# Shaping a Minibinder for a Peptidoglycan Endopeptidase

A tryptophan on a loop is the landmark of this binding site, which is also rich in arginines. The target is a peptidoglycan endopeptidase from Pseudomonadaceae, and the binder is a 69-residue helical miniprotein with an N-terminal loop.

Target sequence: MIDRAMNALGTPYRWGGSSPRHGFDCSGLVQYAFKTQDDLELPRTSRALSRVDAPSVKRSELQPGDLLFFRIRSRSVDHVAIYIGEGRFIHAPRRGTTVRIDRLNDAYWQRHFQLAKRVVSEA

Starting binder: REEYGEYFDAEDLKDFLEMVAEMAKHKSKEEVLEYIDKLFSAFIKDAGSEEYKNQLKEGQAKAREFVNQ

All structures and outcomes here come from computation, and none has been measured.

At the start, binder Phe8, Phe16, Leu39, Phe40, Phe43 and Leu56 gather around target Trp15, while binder Tyr4 lies against a separate patch. Each candidate is made from the best design so far, called the parent, and compared with it.

## Y4I/E6K/G48E

Any binding benefit from Y4I/E6K/G48E? No benefit and no harm are predicted, so the parent stays.

In the binder's loops, Ile4 keeps much of the tyrosine's patch but loses target Tyr108 and Arg100. Lys6 gives up a salt bridge to target Arg47, while Glu48 forms one and hydrogen-bonds to target Ser74 and Ser76. Gains may offset losses.

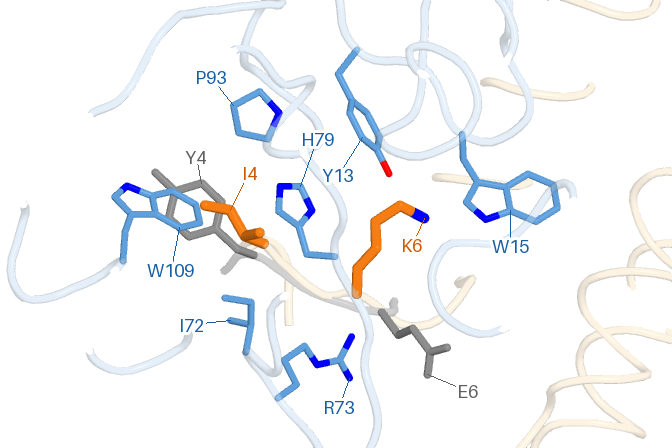
Y4I/E6K near target Tyr13, Ile72 and Trp109, with old side chains gray, new ones orange and target residues blue. The close-ups each come from a single predicted structure, whose polar contacts are dashed; the description keeps to bonds found in a majority of the models.

## E2P

If the binder carried E2P, would its binding get stronger? Yes, it is predicted to, and this candidate becomes the parent.

Binder Glu2, in the N-terminal loop, only grazes target Arg73 and Arg94, whereas proline rests against target Arg95. Proline also restricts the backbone, which may help hold the loop in place.

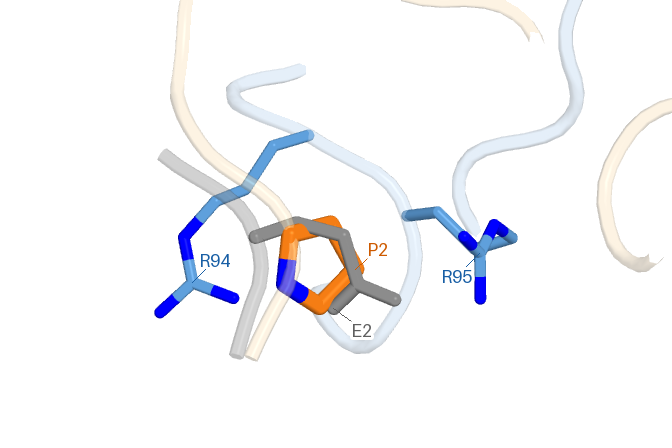
E2P beside target Arg94 and Arg95.

## D9S

Where does D9S belong: stronger binder, weaker binder, or no change? No change is predicted, and it is set aside.

Loop residue 9 loses its salt bridge to target Arg95, as does binder Asp12. Binder Asp15 picks one up, suggesting that neighboring acids can cover for each other.

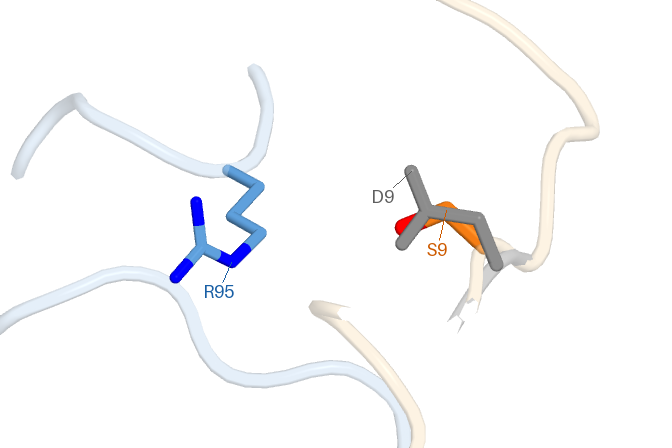
D9S beside target Arg95.

## D12Q/D15Q

What's D12Q/D15Q likely to do to binding? Diminish it, by prediction, so both aspartates stay.

The glutamines in helix 1 still lie against target Arg14, Trp15 and Arg95, but position 12 loses its salt bridge to Arg95. Removing this much negative charge near arginines is a plausible cost, though neither mutation can be singled out.

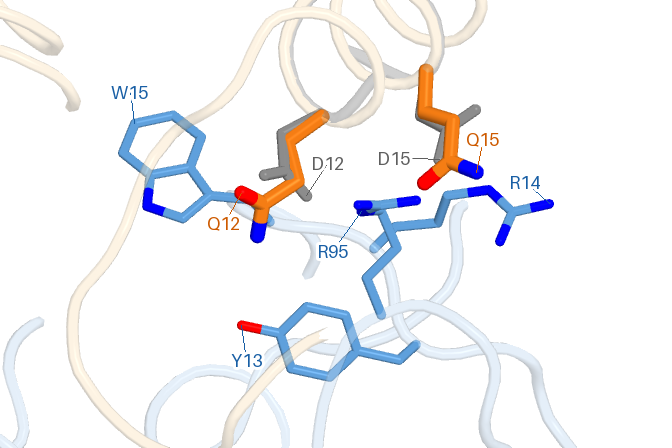
D12Q/D15Q with target Arg14, Trp15 and Arg95.

## E3R/E22N/F40M

Is binding increased, decreased or unchanged by E3R/E22N/F40M? Unchanged in the model, and the parent stands.

Binder Arg3 faces target Arg73 with a like charge where there was a salt bridge, and Asn22 loses the bridge to target Arg21. Met40 in helix 2 preserves contact with target Trp15. The contacts do not explain why the charge changes are tolerated.

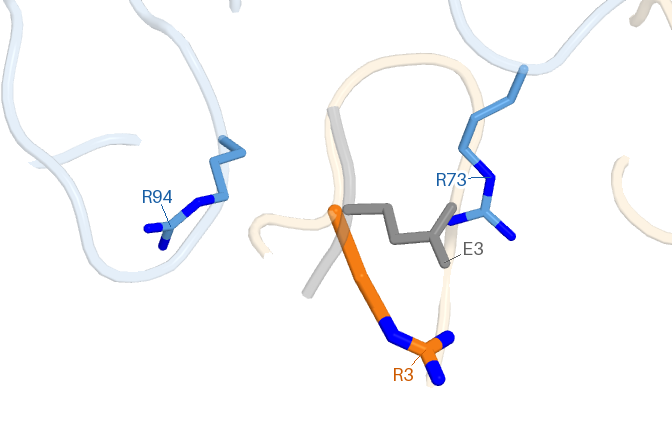
E3R near target Arg73 and Arg94.

## E22D/Y35F

Does E22D/Y35F bring any binding benefit? Yes, a predicted benefit, and both mutations are carried forward.

In helix 1, the shorter Asp22 keeps the salt bridge to target Arg21 and adds a hydrogen bond to target His22. In helix 2, Phe35 lacks the hydroxyl that bonded to the backbone of target Gly16. The aspartate's new bond is a tempting explanation, but neither mutation is tested alone.

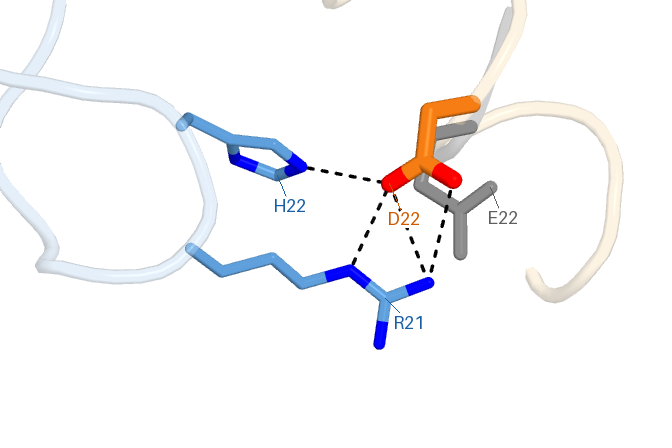
E22D with target Arg21 and His22.

## E3D/D12N

Would E3D/D12N make the binder hold more tightly? No, computed binding stays about the same, and the parent remains.

Binder Asp3 pulls back from target Arg73, and Asn12 lets go of target Arg95 while still touching Trp15. The salt bridge from position 12 thus appears dispensable, at least with binder Asp15 present.

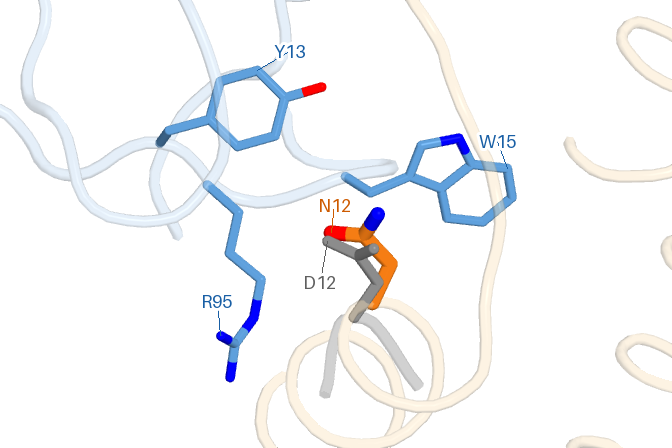
D12N with target Tyr13, Trp15 and Arg95.

## F16Q

Stronger binder, weaker binder, or no change: which bin takes F16Q? Weaker binder, the prediction says, so Phe16 stays.

Both side chains reach from helix 1 to target Trp15. A polar amide is probably a poorer partner for the broad indole ring than a phenyl group, even though contact persists.

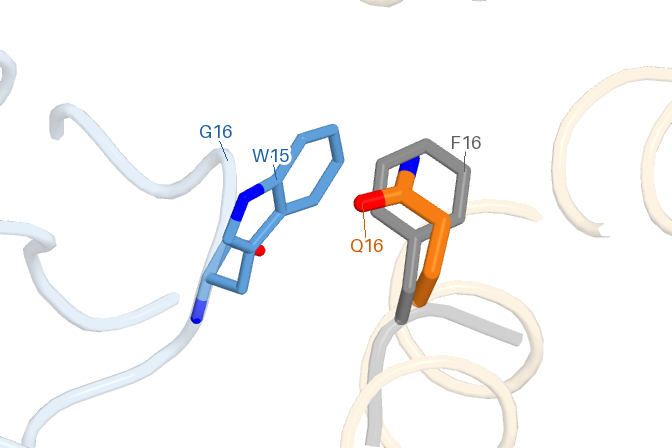
F16Q beside target Trp15 and Gly16.

## Y7T/F43K/Q60R

What's Y7T/F43K/Q60R likely to do to binding? It is predicted to enhance it, making this the new parent.

In helix 2, Lys43 lies along target Trp15 as phenylalanine did and adds a salt bridge to target Asp25, despite the like charge of target Arg44 nearby. Loop residue Thr7 settles against target Arg73, which tyrosine only brushed. Position 60 in helix 3 makes no lasting contact before or after. The gain belongs to the set as a whole.

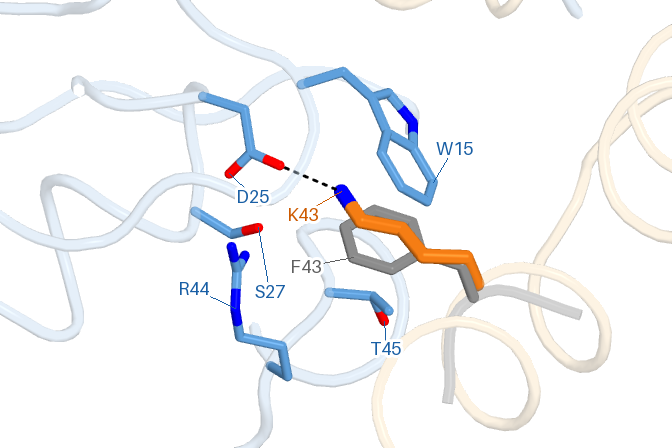
F43K among target Trp15, Asp25 and Arg44.

## F8L/D9G

Does F8L/D9G leave binding increased, decreased or unchanged? Unchanged, as modelled, and neither mutation is kept.

In the binder's loop, Leu8 still covers target Trp15, suggesting that an aliphatic group can serve here. Gly9 cannot form a salt bridge with target Arg95, but binder Asp15 again steps in.

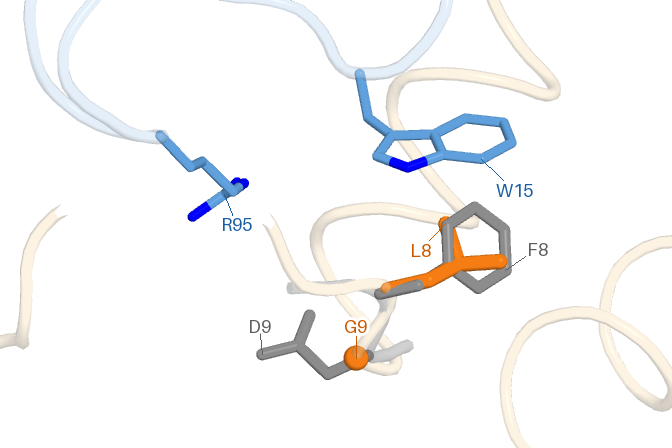
F8L/D9G with target Trp15 and Arg95.

## R1L

Is there any binding benefit from R1L? Neither benefit nor harm is expected, so Arg1 stays.

The binder's first residue goes from skimming target Tyr108 to resting on Arg94 and Gly96. Its loop gains some hydrogen bonds and loses others, apparently an even trade.

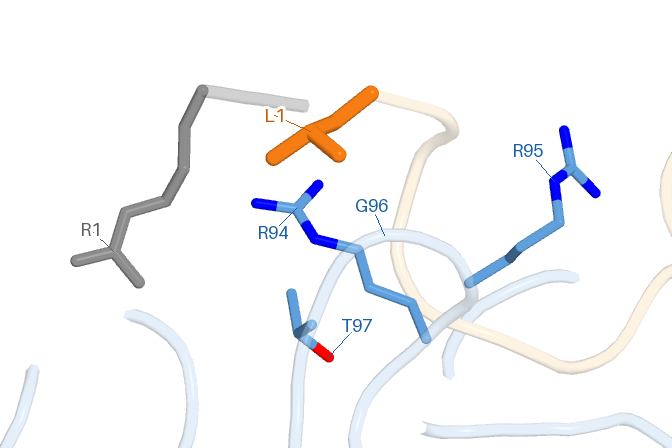
R1L near target Arg94 and Gly96, with the old binder laid onto the new pose.

## E11H

If the binder carried E11H, would it bind more strongly? No, predicted binding is about the same, and the parent is retained.

Histidine in helix 1 keeps contact with target Arg95 but loses the salt bridge. Binder Asp9 and Asp12 also pair with that arginine, which may make the glutamate redundant.

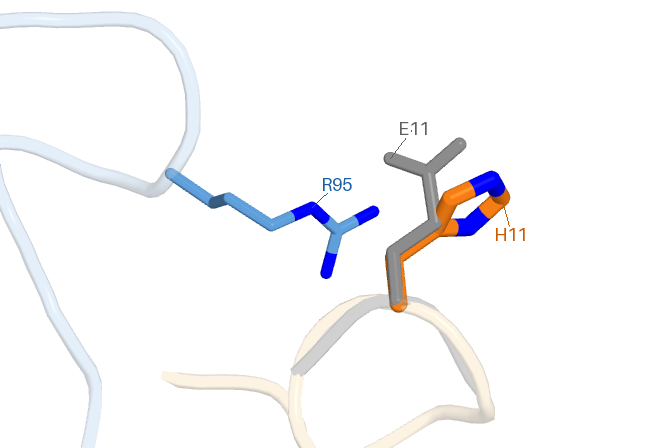
E11H beside target Arg95.

## E11H/F35W/L39E

Does E11H/F35W/L39E sort as stronger, weaker or no change? It is a weaker binder in the model and is dropped.

Binder Glu39 gains a salt bridge to target Arg44 but gives up leucine's packing against Trp15, Gly16 and Arg44. Binder Trp35 hardly reaches the target, and His11 again loses its bridge. Since E11H alone is neutral, suspicion falls on the helix 2 pair, perhaps through lost nonpolar cover for the target's tryptophan.

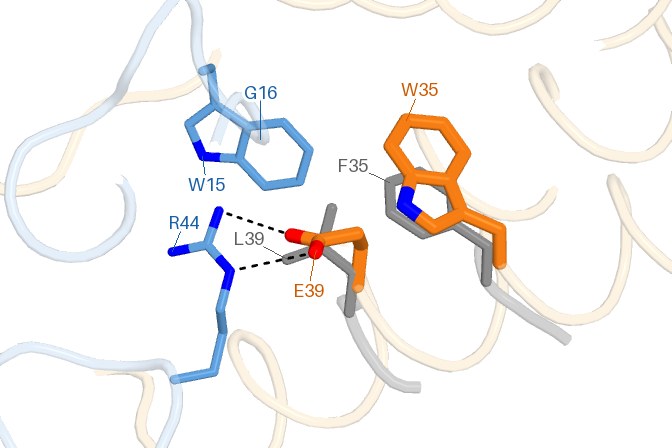
F35W/L39E with target Trp15, Gly16 and Arg44.

## Y4V

What is Y4V likely to do to binding? The prediction is that it diminishes it, so tyrosine stays.

Binder Tyr4 spans target Ile72, Pro93, Arg94, Tyr108 and Trp109, and hydrogen-bonds to Arg100 and, through the backbone, Arg73. Valine touches target His79 but loses those bonds along with Arg94 and Tyr108, probably for lack of reach and a hydroxyl. The earlier isoleucine may have been cushioned by its companion mutations.

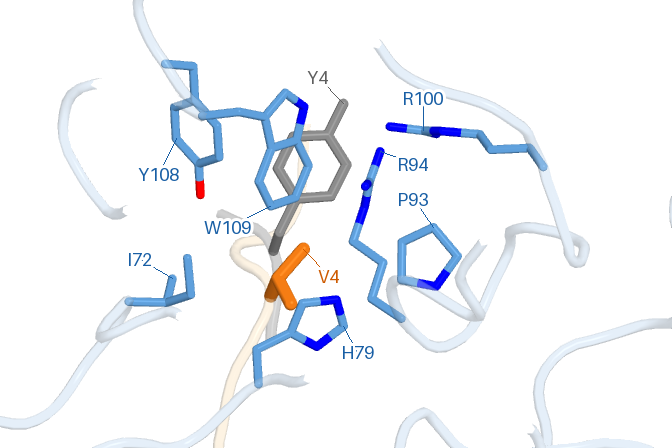
Y4V among target Ile72, Pro93, Arg100, Tyr108 and Trp109.

## G5W/D15E/M19D

Is binding increased, decreased or unchanged with G5W/D15E/M19D? Sharply decreased, by prediction, and the parent stands.

Binder Trp5 leans on target Ile72, Arg73 and Arg94, but glycine's backbone bond to target Pro93 disappears, as do hydrogen bonds from binder Glu3 and Tyr4. In helix 1, Glu15 and Asp19 form salt bridges with target Arg14, while methionine's packing on target Gly16 and Gly17 is lost. A displaced loop and lost packing may outweigh the new bridges.

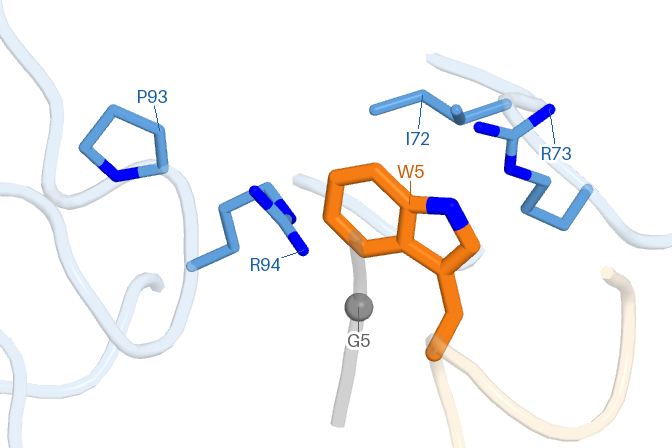
G5W near target Ile72, Arg73, Pro93 and Arg94, with the old binder laid onto the new pose.

## K43L

Any binding benefit from K43L? None. It is a large predicted liability, so lysine stays.

Binder Leu43 touches target Trp15 and Thr45 but cannot pair with Asp25, and the binder's loop loses backbone bonds to target Arg73. This single mutation shows that the lysine matters in this parent, probably because it offers both a nonpolar stem and a charged tip.

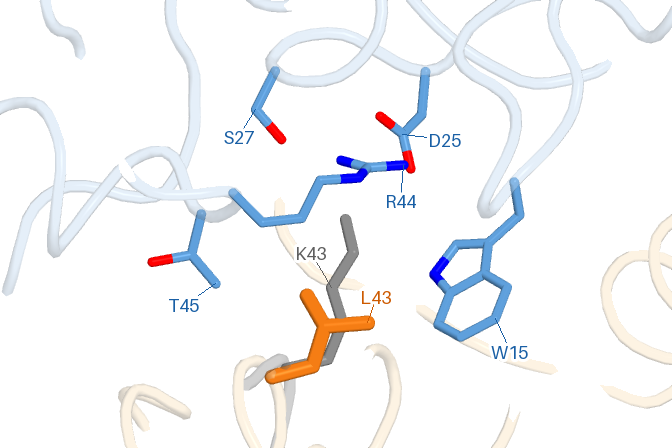
K43L among target Trp15, Asp25 and Thr45.

## Y4L/F8H

Would binding get stronger with Y4L/F8H? No, it is predicted to weaken greatly, and the candidate is discarded.

Binder Leu4 makes only glancing contact with the tyrosine's patch, and His8 loses phenylalanine's hold on target Trp15. The loop seems to loosen at both places, though each mutation's share is unknown.

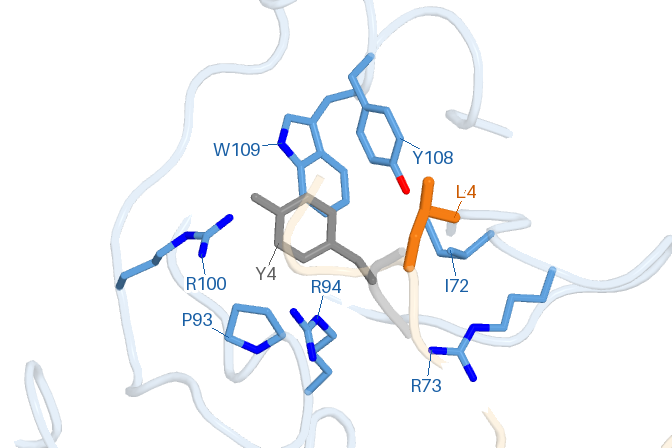
Y4L with target Ile72, Arg94, Tyr108 and Trp109.

## R1M/E3D

Which bin fits R1M/E3D: stronger, weaker or no change? Weaker, as computed, so the parent is kept.

Binder Met1 finds no steady partner, where arginine had little contact anyway. Asp3 gains a salt bridge to target Arg73, but backbone bonds from binder positions 3, 4 and 5 vanish. The loop may be seated less well, although E3D was tolerated in an earlier combination.

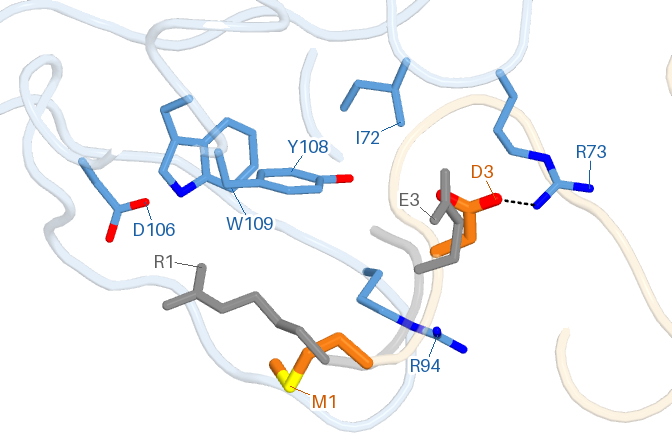
R1M/E3D near target Arg73, Arg94 and Tyr108.

## R1Q/E6Y

What's R1Q/E6Y likely to do to binding? Diminish it, according to the model, and neither mutation is adopted.

Binder Gln1 makes no stable contact. Tyr6 moves onto target Ile72, Arg73 and Asp78, abandoning glutamate's hydrogen bond to Trp15, and binder Glu3 and Tyr4 lose hydrogen bonds too. A rearranged loop may again be the cost.

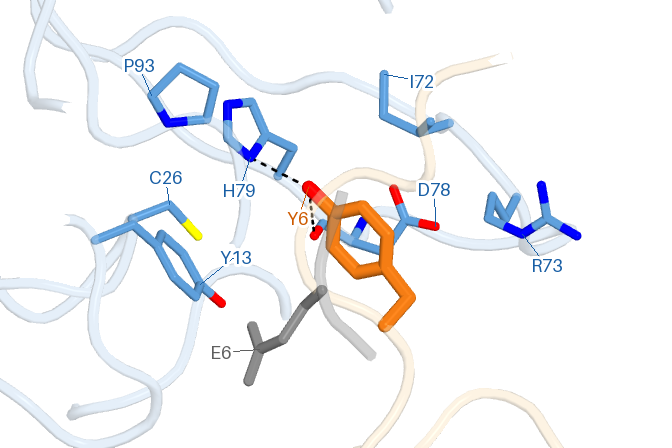
E6Y among target Ile72, Arg73 and Asp78.

## E2P/Y7T/E22D/Y35F/F43K/Q60R

The best design carries these six mutations. Its modelled interface is confident, and it is predicted to bind far better than the starting design.

Final binder: RPEYGETFDAEDLKDFLEMVADMAKHKSKEEVLEFIDKLFSAKIKDAGSEEYKNQLKEGRAKAREFVNQ

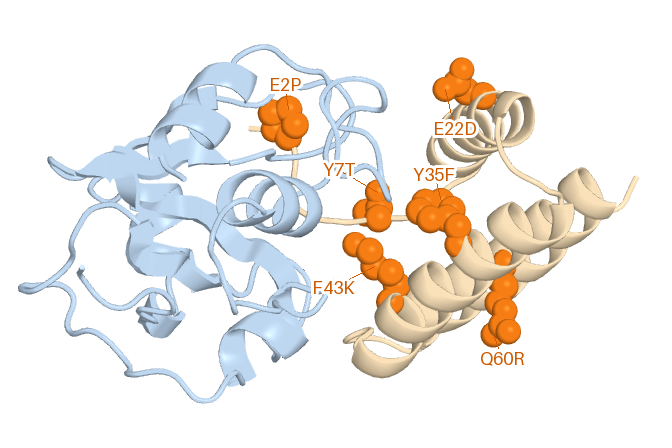
The final complex, with the target pale blue, the binder pale orange and side chains that differ from the start as orange spheres.

So what does this target want from a binder? The predictions favor nonpolar cover for target Trp15, supplied by binder positions 8, 16, 39, 40 and 56, together with a lysine at 43 that also reaches target Asp25. In the N-terminal loop they favor proline at 2 and tyrosine at 4, with Glu3 and Gly5 maintaining backbone bonds to target Arg73 and Pro93.

Acidic side chains suit the surrounding arginines. Binder Asp22, adopted together with Phe35, engages target Arg21 and His22, and the acids at binder positions 9, 11 and 12 share target Arg95, where any one appears expendable.

The predictions argue against glutamine at 16, leucine at 43, valine at 4, and neutralizing 12 and 15 together. With less certainty, because other mutations came along, they also discourage bulk at 5, leucine at 4, histidine at 8 and acids at 19 or 39. In these models, a new salt bridge seldom makes up for lost packing or lost backbone bonds.